# Replacements in a minibinder against the p47 SEP domain

The starting design was an 86-residue minibinder with four helices and one strand, modelled against the SEP domain of human NSFL1 cofactor p47.

Target sequence: DVHVVLKLWKSGFSLDNGELRSYQDPSNAQFLESIRRGEVPAELRRLAHGGQVNLDMEDHRDEDFV

Starting design: SDEEEEKLALRVIRVLLRRGGAAAGQAIIVALLYANIALKSLRRRMRRGGLYVRISPKDARRIKRDFKRIKEELGGEVAAEAAAEQ

The two are predicted to dock like this:
């Protein structure tokens, strides 16, 4: 199983302690669209190797990415 | 109903995508999270697919509040989108 923290910032999102991923990038939009559809994003599915993905979402929209 | 709320969230997202820009990106995220928070059927679907989403009650309240504001700001455009779907 895989555990991921998704932080939502003013201009994008980050996974765990990764880089800022712009909402404007089509691949990042596709990632979020998968979540909207109730599906595991392909990126996370590959990481989990068919296991469960636990996604903790945190709202940091008032903050600049750090 | 969950189905009607899901359609509403999708309409909001489609309207925002047509507008574009950085501000639209944040609003799209709010609409996505609203669907995940508010719709029991979507959460069940996600769990069946192996995706377990958690969000704090504080953040959930903020998302729900912001979605309602976004929907109101887009009001007429969202209504036009619903009509076009028929």
């Amino acid at each position: 199983d895989v555990h991921v923290v998704l932080k939502l910032w003013k201009s994008g999102f980050s996974l765990d302690n990764g880089e800022l991923r712009s909402y404007q990038d089509p691949s990042n939009a596709q990632f979020l669209e998968s979540i909207r559809r109730g599906e595991v994003p392909a990126e996370l599915r590959r990481l989990a190797h068919g296991g469960q993905v636990n996604l903790d979402m945190e709202d940091h929209r008032d903050e600049d990415f750090v | 109903s969950d189905e009607e709320e899901e359609k509403l969230a999708l309409r909001v997202i489609r309207v925002l995508l047509r507008r574009g820009g950085a501000a639209a990106g944040q609003a799209i995220i709010v609409a996505l999270l609203y669907a995940n928070i508010a719709l029991k059927s979507l959460r069940r679907r996600m769990r069946r697919g192996g995706l377990y989403v958690r969000i704090s009650p504080k953040d959930a309240r903020r998302i729900k509040r912001d979605f309602k504001r976004i929907k109101e700001e887009l009001g007429g455009e969202v209504a036009a989108e619903a009509a076009a779907e028929q």

All structures and binding outcomes below were computed, and none was measured experimentally.

The binder's strand paired through its backbone with target Val53, Leu55 and Met57. Helix 2 lay across target Leu8, Tyr23 and Met57, while helix 1 rested against target Arg36 and helix 3 against target Gly38. Helix 4 formed salt bridges with target Asp59, Arg61 and Asp62. Each mutant was compared with its parent, the best design up to that point.

## V53M

V53M was predicted to be neutral. In the binder's strand, Val53 lay against target Leu55 and Met57. The longer methionine kept both contacts and reached target Ile35, but the extra reach brought no advantage, and valine was retained.

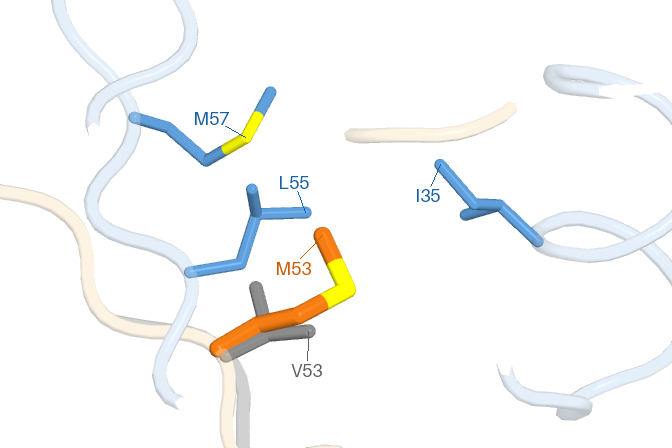
V53M is shown with the old side chain in gray, the new one in orange, and target Ile35, Leu55 and Met57 in blue. Throughout, dashed lines are the polar contacts of just the one model drawn; a bond that most other predictions lack is treated as absent in the text.

## I29V

The I29V mutant ranked level with the parent and was set aside. Ile29 in helix 2 touched target Leu8, Tyr23 and Leu32. Valine, one carbon smaller, gave up target Leu32, suggesting that this contact was dispensable.

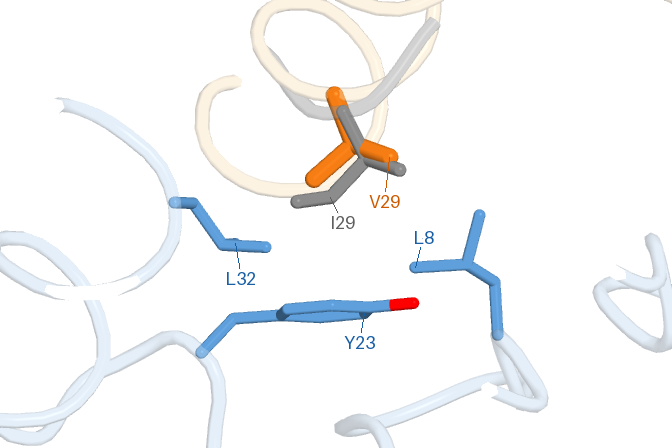
I29V is shown beside target Leu8, Tyr23 and Leu32.

## Y52F/I55L

Y52F/I55L left the ranking, and therefore the parent, unchanged. Like tyrosine, Phe52 in the binder's strand lay against target Gln52 and Asn54 and maintained the backbone pairing, so the hydroxyl appeared unnecessary. In the following loop, Leu55 met target Met57 more fully than isoleucine had.

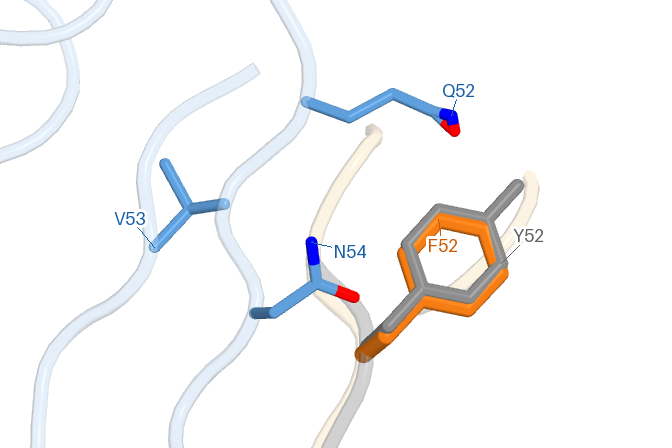
Y52F is shown with target Gln52, Val53 and Asn54.

## G49N

G49N was predicted to stabilize the complex and was carried forward. At the end of helix 3, Gly49 had only grazed target Val40. Asparagine formed a hydrogen bond to the backbone of target Gly38. Loops often expose unpaired backbone groups, and an amide able to engage one probably helped anchor this end of the helix.

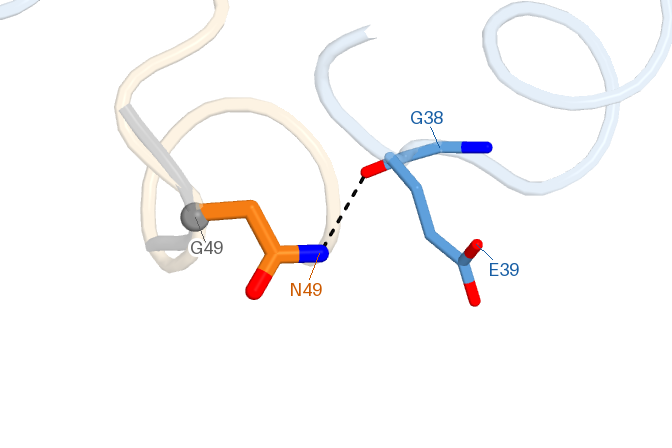
G49N is shown next to target Gly38 and Glu39.

## R54P/I63T

The R54P/I63T mutant ranked far worse and was discarded. Binder Arg54 had paired with the backbone of target Leu55 and Met57 and formed a salt bridge with target Asp56. Proline, which has neither a backbone NH nor a charge, lost these interactions and merely rested against that aspartate. In helix 4, Thr63 lost isoleucine's marginal contacts with target Asp59 and Arg61. Broken strand pairing was the likeliest cause, although the proline was not tested alone.

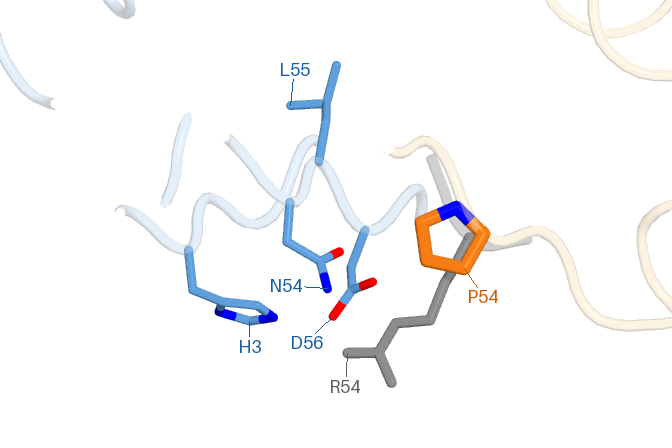
R54P is shown with target His3, Asn54, Leu55 and Asp56.

## I29A/I55V

I29A/I55V was computed to be neutral and was not adopted. Ala29 in helix 2 kept target Leu8 but lost target Tyr23, while Val55 in the binder's loop brushed target Met57 much as isoleucine had. Position 29 again seemed to need little bulk.

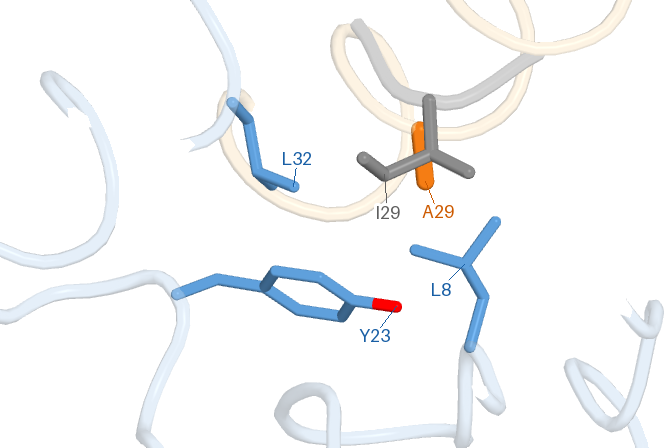
I29A is shown beside target Leu8, Tyr23 and Leu32.

## L42A/L51F

L42A/L51F was predicted to be deleterious, so the parent stood. In the binder's strand, Leu51 sat against target Val40, Val53 and Leu55, and phenylalanine added target Ile35, Glu39 and Pro41. In helix 3, Ala42 lost leucine's light contact with target Arg36 through Gly38. The salt bridge from binder Arg62 to target Asp62 also disappeared. The larger ring may have displaced the binder despite touching more residues, but the alanine could also have been responsible.

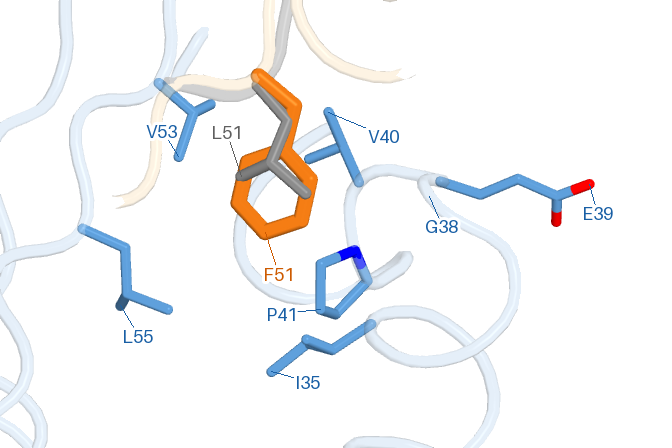
L51F is shown among target Ile35, Glu39, Val40, Pro41, Val53 and Leu55.

## I63R/D66N

The helix 4 pair I63R/D66N was computed to be unfavorable and was dropped. Binder Asp66 had formed a salt bridge with target Arg61, whereas uncharged Asn66 made no lasting contact. Binder Arg63 also found no partner where isoleucine had skimmed target Asp59 and Arg61. Both replacements made the helix more positive near a target arginine, a plausible penalty, and helix 2 lost some packing as well.

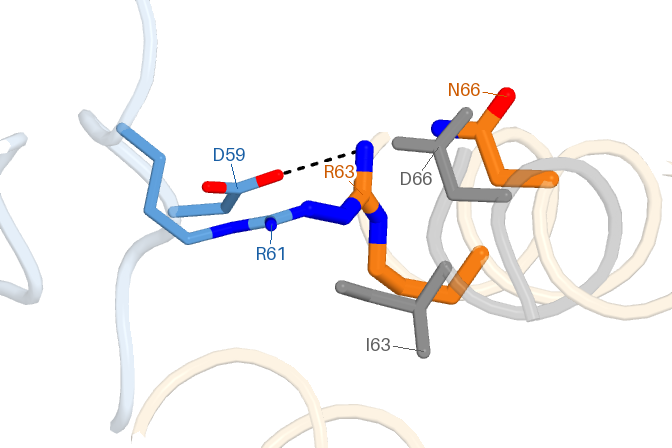
D66N and I63R are shown with target Asp59 and Arg61.

## A22L

A22L made no appreciable difference to the ranking and was not kept. Ala22 in helix 2 had no persistent target contact, and leucine only just reached target Lys10, probably burying too little surface to matter.

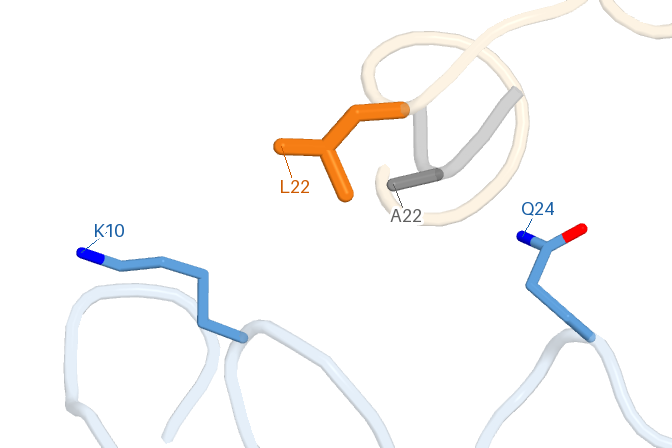
A22L is shown near target Lys10 and Gln24.

## R54Y

R54Y was predicted to be neutral, and arginine stayed. Binder Tyr54 exchanged the salt bridge with target Asp56 for packing against it, while preserving the backbone hydrogen bonds to target Leu55 and Met57. Together with the proline mutant, this suggested that the backbone mattered more than the charge at this strand position.

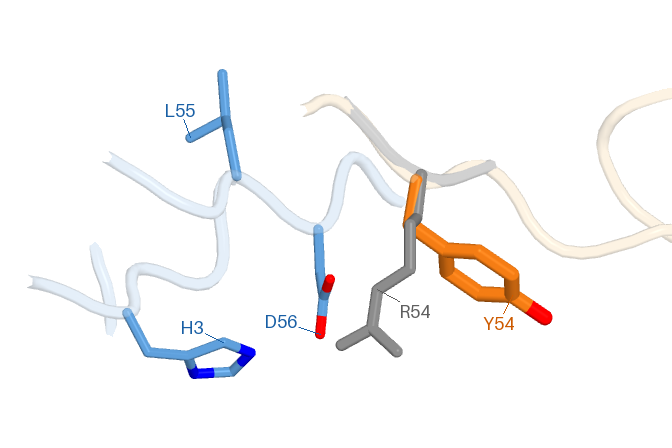
R54Y is shown with target His3, Leu55 and Asp56.

## I29A/L33T

I29A/L33T ranked better and became the parent. In helix 2, Ile29 had touched target Leu8 and Tyr23, whereas alanine met target Arg61. Binder Leu33 had covered target Leu8 and Met57, whereas threonine held no consistent contact. Elsewhere, binder Leu17, Ala24 and Ile28 gained target Arg36, Tyr23 and Leu8, respectively, while other contacts lapsed.

Smaller side chains may have let the helix settle differently, although the contacts alone did not explain the gain. I29A had been neutral alongside I55V, which pointed to L33T or to the combination.

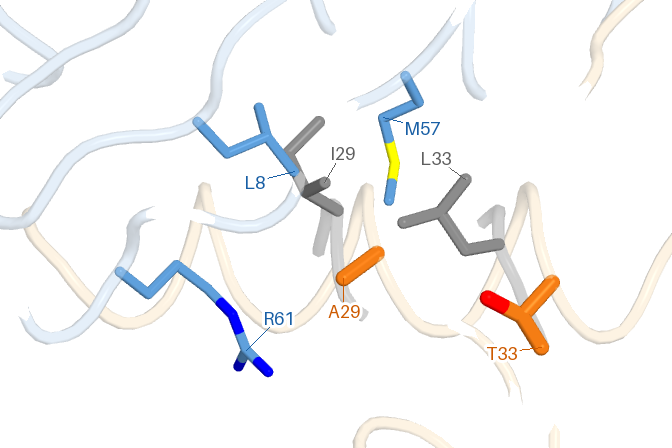
I29A and L33T are shown with target Leu8, Met57 and Arg61, with the old binder superimposed on the new pose.

## G25A/L42R

G25A/L42R was predicted to destabilize the complex and was rejected. Gly25 in helix 2 had lain close to target Leu8, Tyr23 and Arg61, and alanine pressed on the tyrosine. In helix 3, Arg42 traded leucine's packing on target Arg37 for hydrogen bonds to the backbone of target Ile35 and Arg36. Binder Leu17 and Ala24 lost their newly acquired contacts, so added bulk at either site may have disturbed the fit.

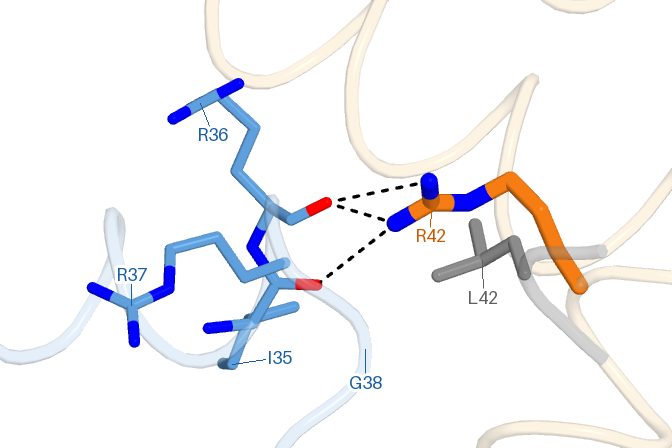
L42R is shown with target Ile35, Arg36, Arg37 and Gly38.

## L32I/N36I

L32I/N36I was computed to be favorable, and both helix 2 replacements were kept. Binder Leu32 had contacted target Ile35 and Met57, whereas isoleucine lay against target Leu32 and Arg36. Binder Ile36 lightly touched the vacated Ile35 and Met57, a nonpolar surface that asparagine had not engaged.

Binder Gln26 also gained hydrogen bonds to target Arg61 and the backbone of target Lys10, while binder Leu17, Ala24 and Ile28 lost contacts. A better hydrophobic match may have contributed, but neither replacement could be credited alone.

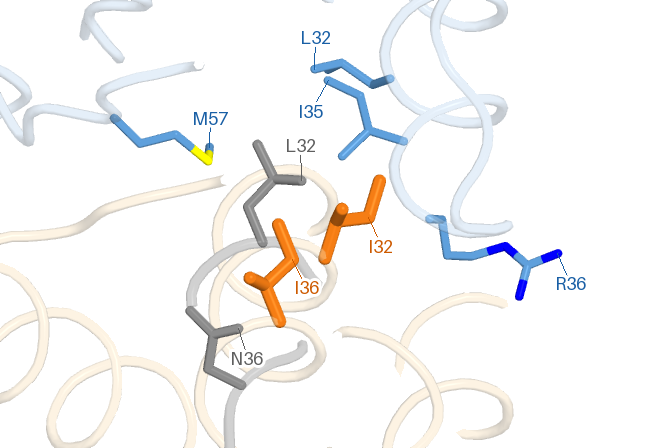
L32I and N36I are shown with target Leu32, Ile35, Arg36 and Met57, with the old binder superimposed on the new pose.

## L17R

L17R was predicted to be beneficial and entered the parent. Leu17 in helix 1 no longer held any target contact, whereas arginine formed a salt bridge with target Glu33. This attraction apparently outweighed the like charge of nearby target Arg36.

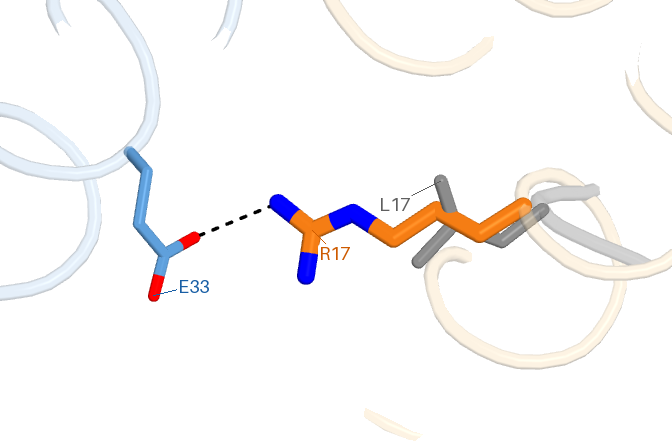
L17R is shown with target Glu33.

## Y52R/V53I

The strand mutant Y52R/V53I ranked about the same as the parent and was not retained. Binder Arg52 lost the ring's packing on target Gln52 and Asn54 but preserved the backbone pairing. Binder Ile53 touched target Leu55 and Met57 as valine had. The strand again appeared to tolerate these side-chain changes with its hydrogen bonds intact.

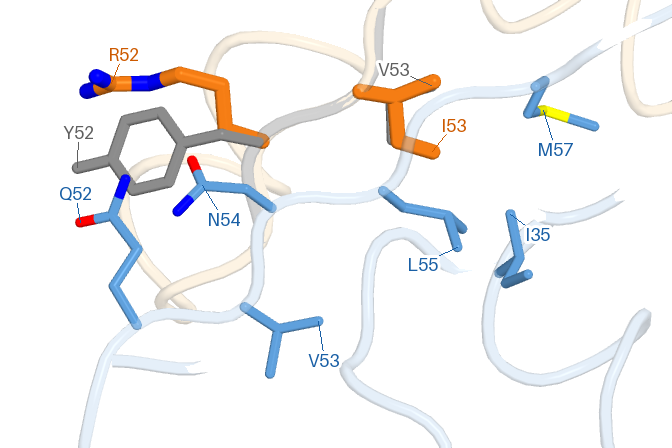
Y52R and V53I are shown with target Ile35, Gln52, Val53, Asn54, Leu55 and Met57.

## Q26I

A neutral outcome was predicted for Q26I, and glutamine remained. Ile26 in helix 2 still lay against target Lys10, Tyr23 and Arg61 but could not make glutamine's hydrogen bonds. Those bonds may have added little, or nonpolar packing may have compensated for them.

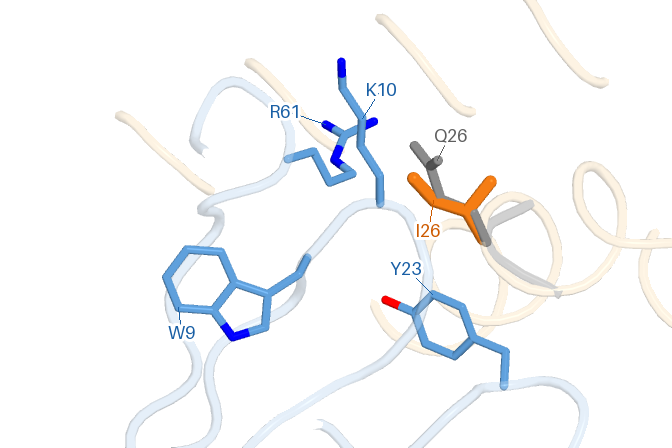
Q26I is shown among target Trp9, Lys10, Tyr23 and Arg61.

## I13D/Y52H

I13D/Y52H ranked worse and was not carried forward. In helix 1, Ile13 had lain along target Arg36. Aspartate scarcely reached that residue, and binder Leu10 lost it too. In the strand, binder His52 kept tyrosine's contacts and added a hydrogen bond to target Gln52. Because position 52 had tolerated other residues, lost packing in helix 1 seemed the likelier cause, despite aspartate's complementary charge.

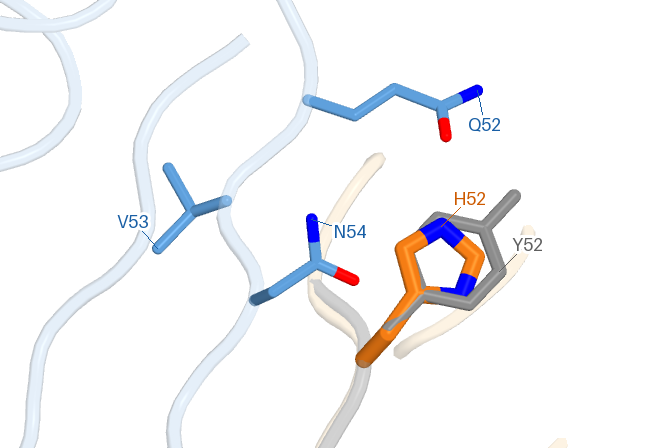
Y52H is shown with target Gln52, Val53 and Asn54.

## The final design and the target's preferences

The best design was the L17R mutant, which carried L17R/I29A/L32I/L33T/N36I/G49N and ranked far better than the start. Its interface was predicted with confidence.

Final design: SDEEEEKLALRVIRVLRRRGGAAAGQAIAVAITYAIIALKSLRRRMRRNGLYVRISPKDARRIKRDFKRIKEELGGEVAAEAAAEQ

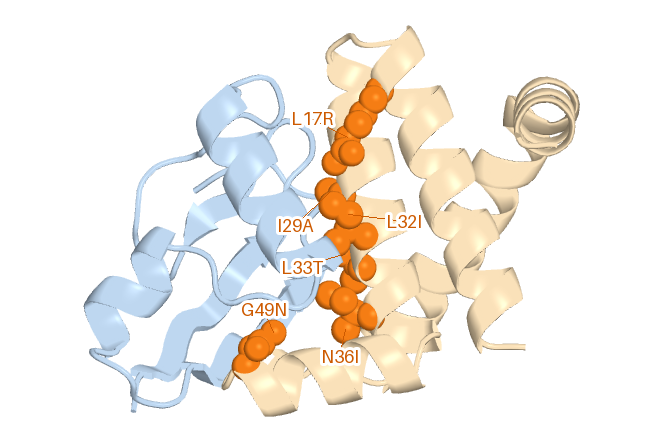
The final complex is shown with the target in pale blue, the binder in pale orange, and side chains that differ from the start as orange spheres.

The predictions favored a binder whose positions 50, 52 and 54 paired with the backbone of target Val53, Leu55 and Met57. Side chains at binder positions 52 and 54 could vary, and position 53 accepted valine, isoleucine or methionine. On helix 2, they favored small residues at 29 and 33 together, and isoleucines at 32 and 36 together. Around this core, the preferred binder had nonpolar residues at 10 and 13 against target Arg36, arginine at 17 opposite target Glu33, asparagine at 49 for the backbone of target Gly38, and aspartate at 66 opposite target Arg61.

The predictions argued most strongly against proline in the pairing strand. They also disfavored a more positive helix 4 near target Arg61, aspartate at binder position 13, and replacement of binder Leu42 combined with extra bulk at 25 or 51. Each of these warnings came from a double mutant, so the share of any one replacement remained an inference.